# Designing a minibinder for an aminomethyltransferase family protein

The target is an aminomethyltransferase family protein from Pseudomonadota, or possibly one domain of it.

Target sequence: MVARSQYRGTIKRRTVLAHTAQAHAGVEVFHSEDPNQPCGMVVNAAAAPEGGVDCLVQLKLGALDTGSVHVGSPHGPTLAFLPLPYPLPAQTP

Starting minibinder: SPREQIERLFDNAERVMLEAIKGMSPKDRKKVLEGHREADKRFNAAKTASDKLKVAAELLEHFPQMMGDEVIQRILNGQ

Here is the predicted structure of the unmutated complex.
């Protein structure tokens, strides 16, 4: 039997595009429903032409389901998750 | 700088992709390479760091589907 109780420690993460008021690479992000520990980190950030910051954020998979995600602290600016500008693969059903 | 970090991210993604596709079927390899070729054109044409970041994000969303989740850590860590 290869199934073991020790699988419980692996948390899948997703890397997603987001927009926020202020962020920089390396800053941690926090979920509204688990504010005492980070749920992810800003990997890259760049000033958006319209103001604010566009960023690439790596998050625990469950962080995208409910609640809100905040930059730098549980009370920081929220992340607005963005759709990809070009869907890949281009072949949709 | 943010632009330099984003350019390094994109270069890492290419390097990791080229190694990972060596084990793929010809059909899957072609699909990955076509996606990367299109992303590369868009990355080089993008004028702002924000637009370059968006191209990189598109690649990172699709890479685990074809190459497994572990390639993301290699790209982000520069390995």

All structures and effects described here are computed predictions, and none has been confirmed by experiment.

## Helices 1 and 3 against the target's strands

What does Leu9Ile do in the binder's first helix? Predicted affinity decreases sharply. Leu9 only grazes the target's Asn44 and Leu56, yet the isoleucine variant has no reliable binding pose. Such light contact explains little, though branching near the backbone may disturb the binder's own packing.

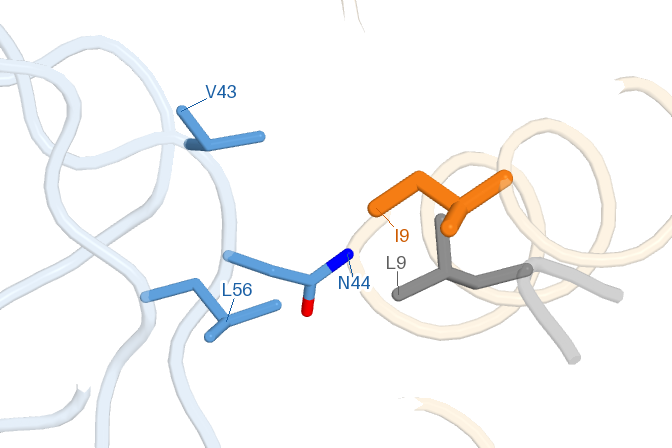
Leu9Ile near target Val43, Asn44 and Leu56, with the old side chain gray, the new one orange and target residues blue. Each close-up shows one of several predicted models, with close polar atoms joined by dashes; the text follows the consensus of the predictions, so the two can differ.

How does Ser50Arg fare in helix 3? It is predicted to diminish binding greatly. Ser50 hydrogen bonds to the target's Asp54, while the arginine variant cannot be placed with confidence. Arginine complements aspartate in charge, but may be too long for this spot.

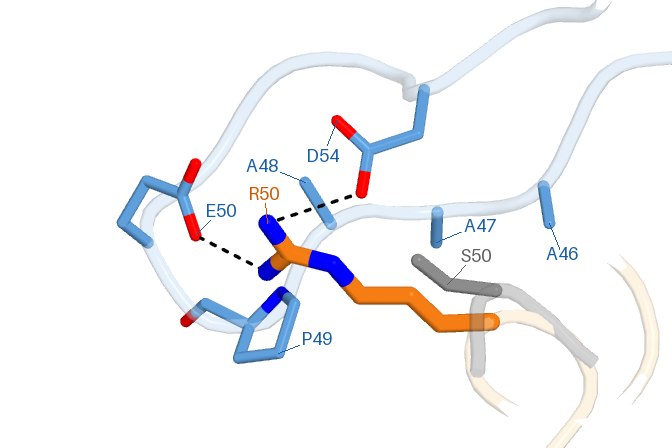
Ser50Arg beside target Ala46, Pro49 and Asp54.

What about Leu53Tyr, one turn along? A large drop in affinity is expected. Leu53 nestles against the target's Asn44, Ala45, Cys55 and Leu56, and with tyrosine no dependable pose emerges. A rigid ring probably fits this surface less well than leucine.

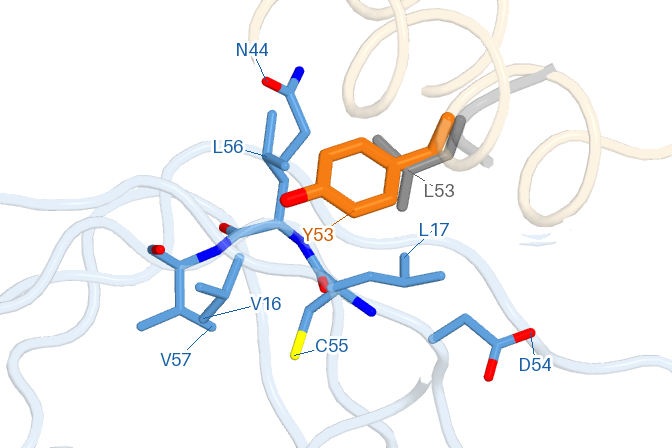
Leu53Tyr, overlaid on the earlier pose, near target Asn44, Cys55 and Leu56.

Next door, what comes of Lys54Ala? Predicted affinity falls steeply, and the binding position becomes uncertain. The binder's Lys54 lies against the target's Leu17 and forms a salt bridge with the target's Asp54. Alanine offers neither the reach nor the charge.

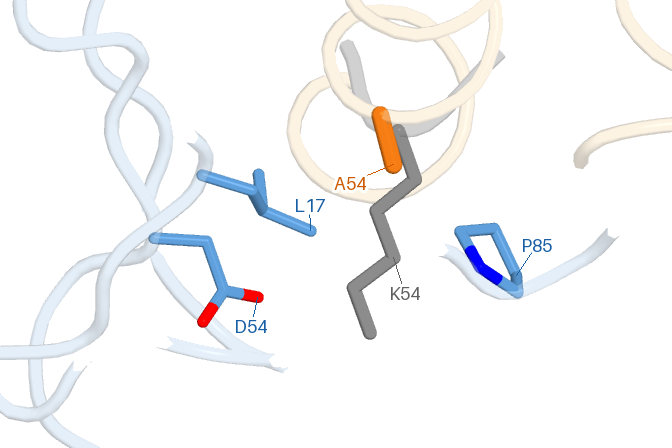
Lys54Ala, overlaid on the earlier pose, with target Leu17, Asp54 and Pro85.

Back in helix 1, what is the effect of Ile6Pro? It is expected to reduce affinity. Ile6 rests on the target's Asn44, whereas proline makes no lasting contact. The binder shifts, bringing its Leu9 onto Asn44 but breaking the salt bridge from its Asp69 to target Lys12. Proline lacks a backbone NH and may distort the helix.

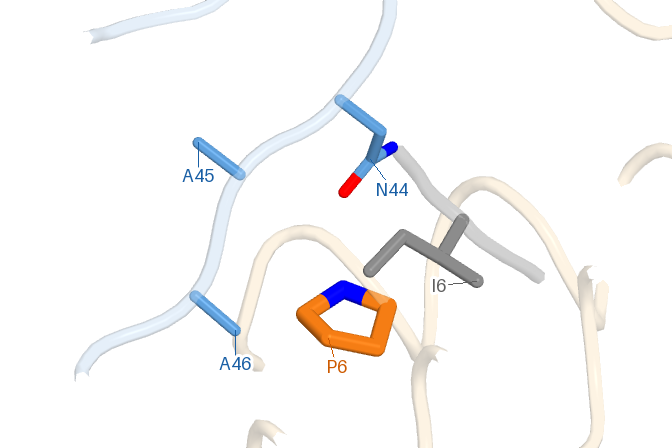
Ile6Pro beside target Asn44, Ala45 and Ala46.

## Polar positions in helices 4, 1 and 3

How does the binder respond to Asp69Leu in helix 4? The mutation is predicted to diminish binding severely, leaving no trustworthy pose. Asp69 pairs with Lys12 in a target loop, a salt bridge that uncharged leucine cannot make.

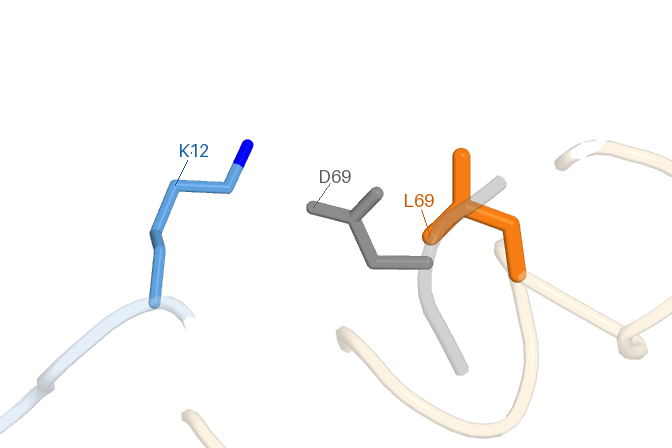
Asp69Leu, overlaid on the earlier pose, with target Lys12.

What happens with Gln5Glu in helix 1? Predicted affinity increases, and this variant becomes the working design. Both side chains merely brush the target's Ala25 and Asn44, so the contacts do not explain the gain. A negative charge near the start of a helix often stabilizes it, which might matter here.

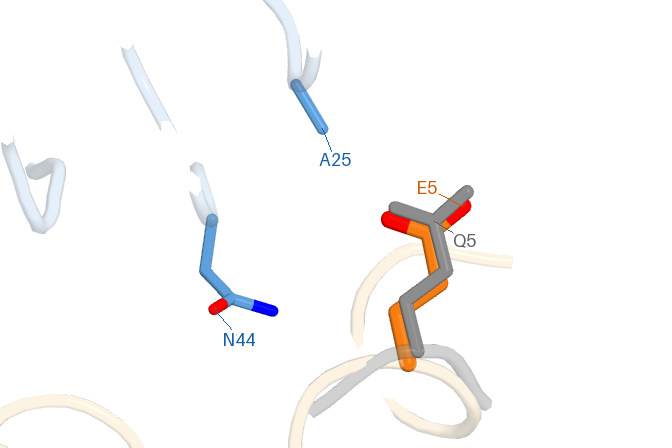
Gln5Glu near target Ala25 and Asn44.

With Glu5 in place, what does Asp69Leu do? Expected affinity again plunges, and the pose is unresolved. Asp69 has no persistent target contact in this working design, so a lost salt bridge cannot be the whole story. The position may need a polar or acidic residue for the binder's own structure or its overall charge.

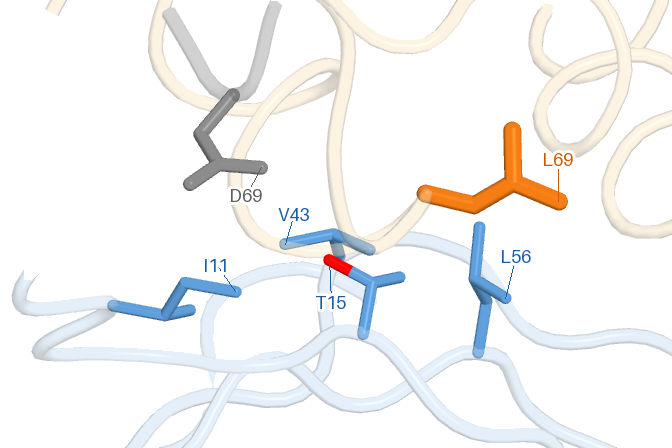
Asp69Leu, overlaid on the earlier pose, near target Ile11, Thr15, Val43 and Leu56.

And Lys54Tyr in helix 3? This round brings a large decrease in predicted affinity, with no convincing placement on the target. Tyrosine has the bulk to cover target Leu17, as lysine does, but cannot form its salt bridge to target Asp54. Together with the alanine result, this suggests that the positive charge matters.

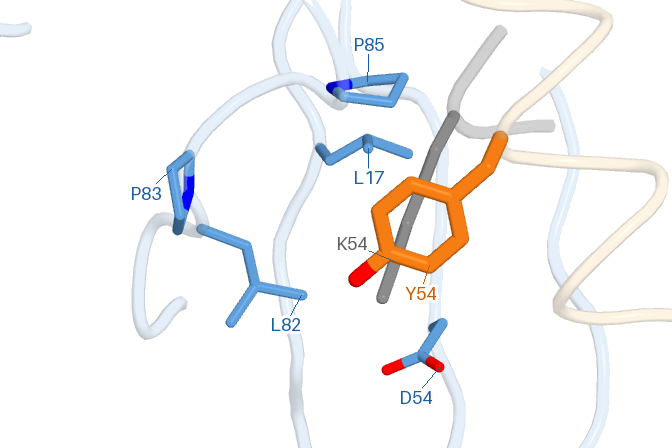
Lys54Tyr among target Leu17, Asp54, Leu82 and Pro85.

## Around the target's Arg14 and Leu84 to Gln91

What follows from Pro64Arg, further along helix 3? It is predicted to boost binding greatly and joins Glu5 in the working design. Pro64 makes no consistent target contact, while Arg64 lies against the target's Arg14 despite their like charges. Arg14 trades its salt bridge with the binder's Glu61 for one with Asp69, and the binder's Glu38 and Ala39 reach target Leu88. Arginines can stack, and removing proline may relax the helix, but this round cannot separate those explanations.

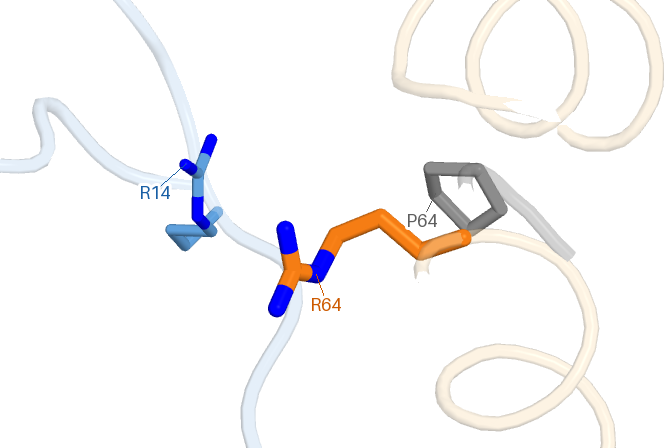
Pro64Arg next to target Arg14.

In the same helix, how does Glu58Leu play out? It is expected to enhance affinity, so the working design takes it on too. The binder's Glu58 sits against target Leu84, Tyr86 and Leu88, and leucine keeps these contacts while adding Pro85. This largely nonpolar loop plausibly prefers a hydrocarbon side chain to a charged one. Nearby, the binder's Glu38 moves from target Leu88 and Pro89 to Tyr86, and its Glu61 meets Leu88.

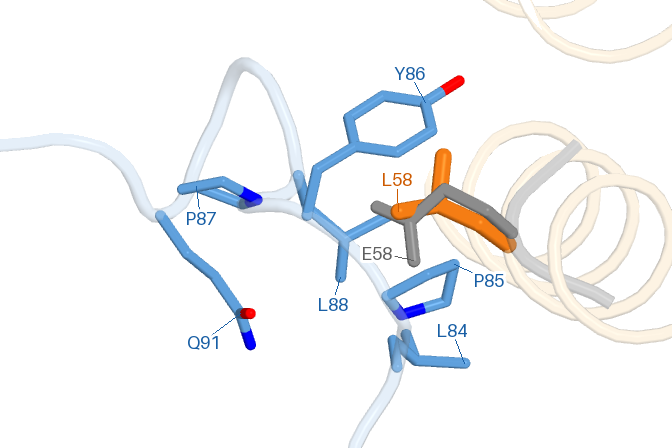
Glu58Leu against target Leu84, Pro85, Tyr86 and Leu88.

## The strand surface and the neighboring loops

What does Leu53Tyr do in this updated binder? Predicted affinity decreases dramatically once more. Tyrosine keeps leucine's contacts with target Asn44, Cys55 and Leu56, extends to Ala45, Ala46 and Asp54, and hydrogen bonds to the Ala45 backbone. However, the binder's Ile6 leaves Asn44 and its Lys54 loses the salt bridge to target Asp54. The ring appears to win its contacts at the expense of its neighbors.

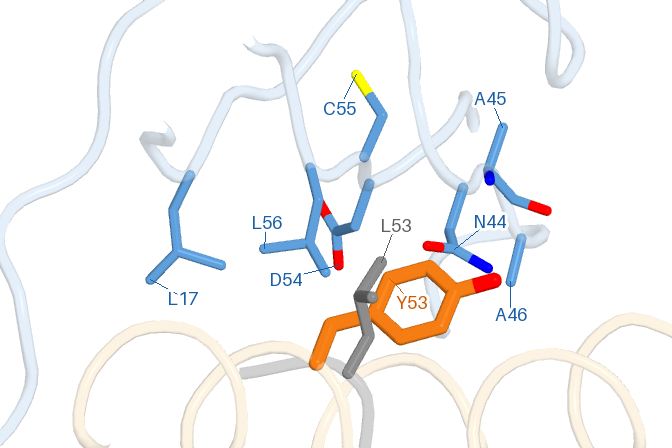
Leu53Tyr among target Asn44, Ala45, Ala46, Asp54 and Leu56.

Over in helix 2, what about Arg42Leu? Predicted affinity holds about level, and Arg42 stays. Either residue leans on the target's Tyr86, suggesting that this contact needs no charge. The binder picks up contacts with target Gln91 and Thr92, but its Glu38 leaves Tyr86 and its Leu58 leaves Pro85.

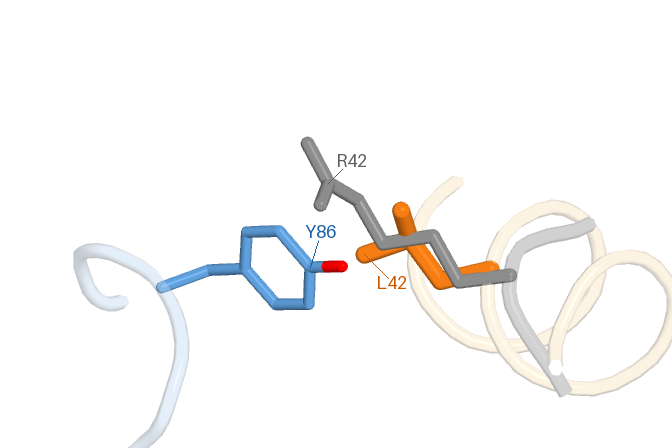
Arg42Leu beside target Tyr86.

How does Ser50Ile compare with the working design? It is predicted to diminish binding. Isoleucine touches the target's Ala48 and Asp54 but cannot make serine's hydrogen bond to that aspartate. Further away, the binder's Glu38 and Leu58 slip off target Tyr86. Since arginine also fares poorly here, a small hydrogen bond donor seems the best match.

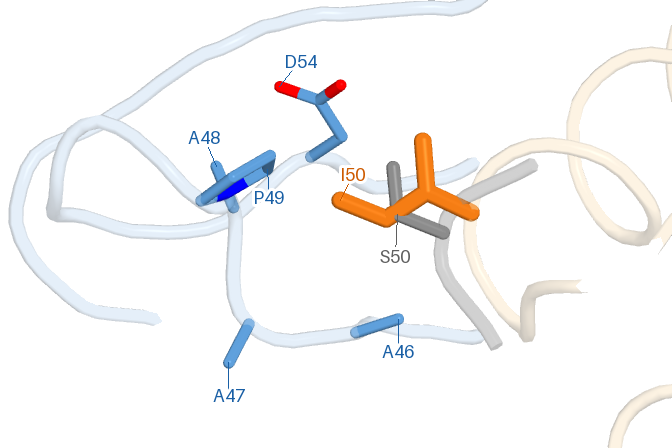
Ser50Ile near target Ala48, Pro49 and Asp54.

What is the effect of His62Phe in helix 3? Expected affinity is essentially unchanged, and the mutation is not kept. Histidine and phenylalanine both sit against the target's Pro89, so a flat ring seems to serve whether or not it is polar.

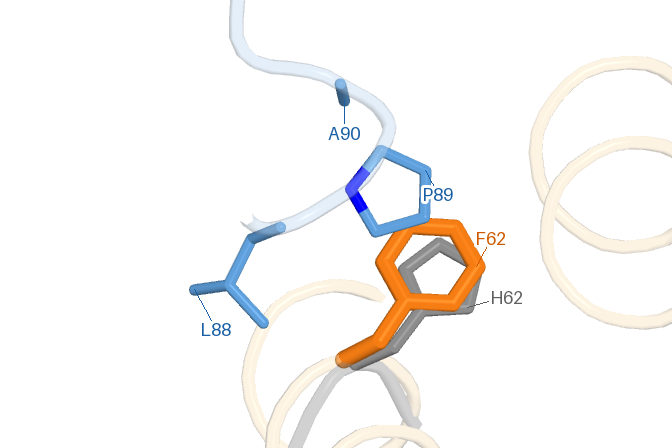
His62Phe beside target Leu88, Pro89 and Ala90.

And His62Trp, with its larger ring system? Predicted affinity is again about the same, so His62 remains. Tryptophan retains the contact with target Pro89 and reaches Gln91, which the binder's Met66 now touches too. The wider coverage brings no evident benefit.

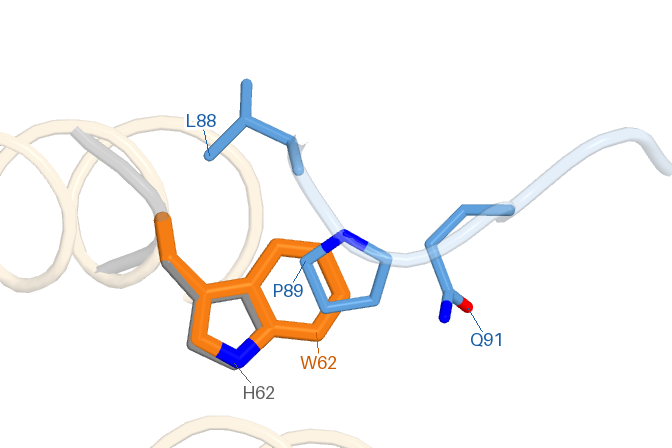
His62Trp with target Leu88, Pro89 and Gln91.

## What this target wants from a binder

The best design carries Gln5Glu/Glu58Leu/Pro64Arg. Its interface is modelled with confidence, and its predicted affinity is far higher than that of the starting binder.

Final sequence: SPREEIERLFDNAERVMLEAIKGMSPKDRKKVLEGHREADKRFNAAKTASDKLKVAALLLEHFRQMMGDEVIQRILNGQ

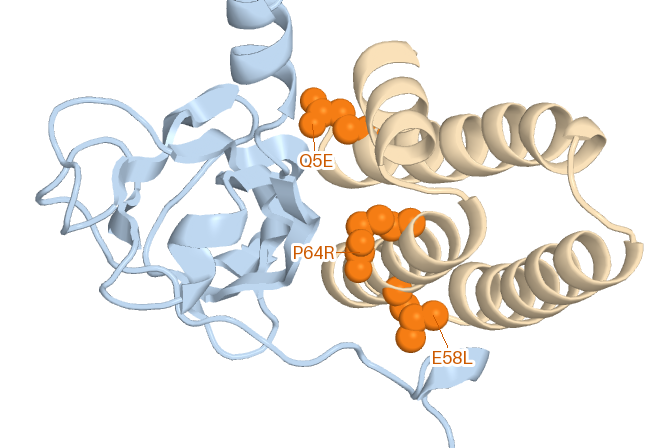
The final complex, with the target pale blue, the binder pale orange and the mutated side chains as orange spheres.

The predictions favor a binder anchored by helix 3. They prefer a small hydrogen bond donor at position 50 and lysine at 54, both facing target Asp54, with leucine at 53 against target Asn44, Cys55 and Leu56. A nonpolar residue at 58 suits the target's Leu84 to Leu88 loop, and arginine at 64, beside target Arg14, is much preferred to proline.

In the flanking helices, the predictions favor Glu5, Ile6 on target Asn44, Leu9, and Asp69, which ends up bridging to target Lys12 and Arg14. The binder's Gln73 and Leu76 also meet target Gln58, but were never varied. Positions 42 and 62 tolerate the substitutions tried, with no predicted gain.

The changes to avoid, by these predictions, are bulk at binder positions 50 and 53, loss of charge at 54 or 69, proline at 6 and isoleucine at 9. Extra contacts are not enough in themselves, especially when they displace the pairing between binder Lys54 and target Asp54.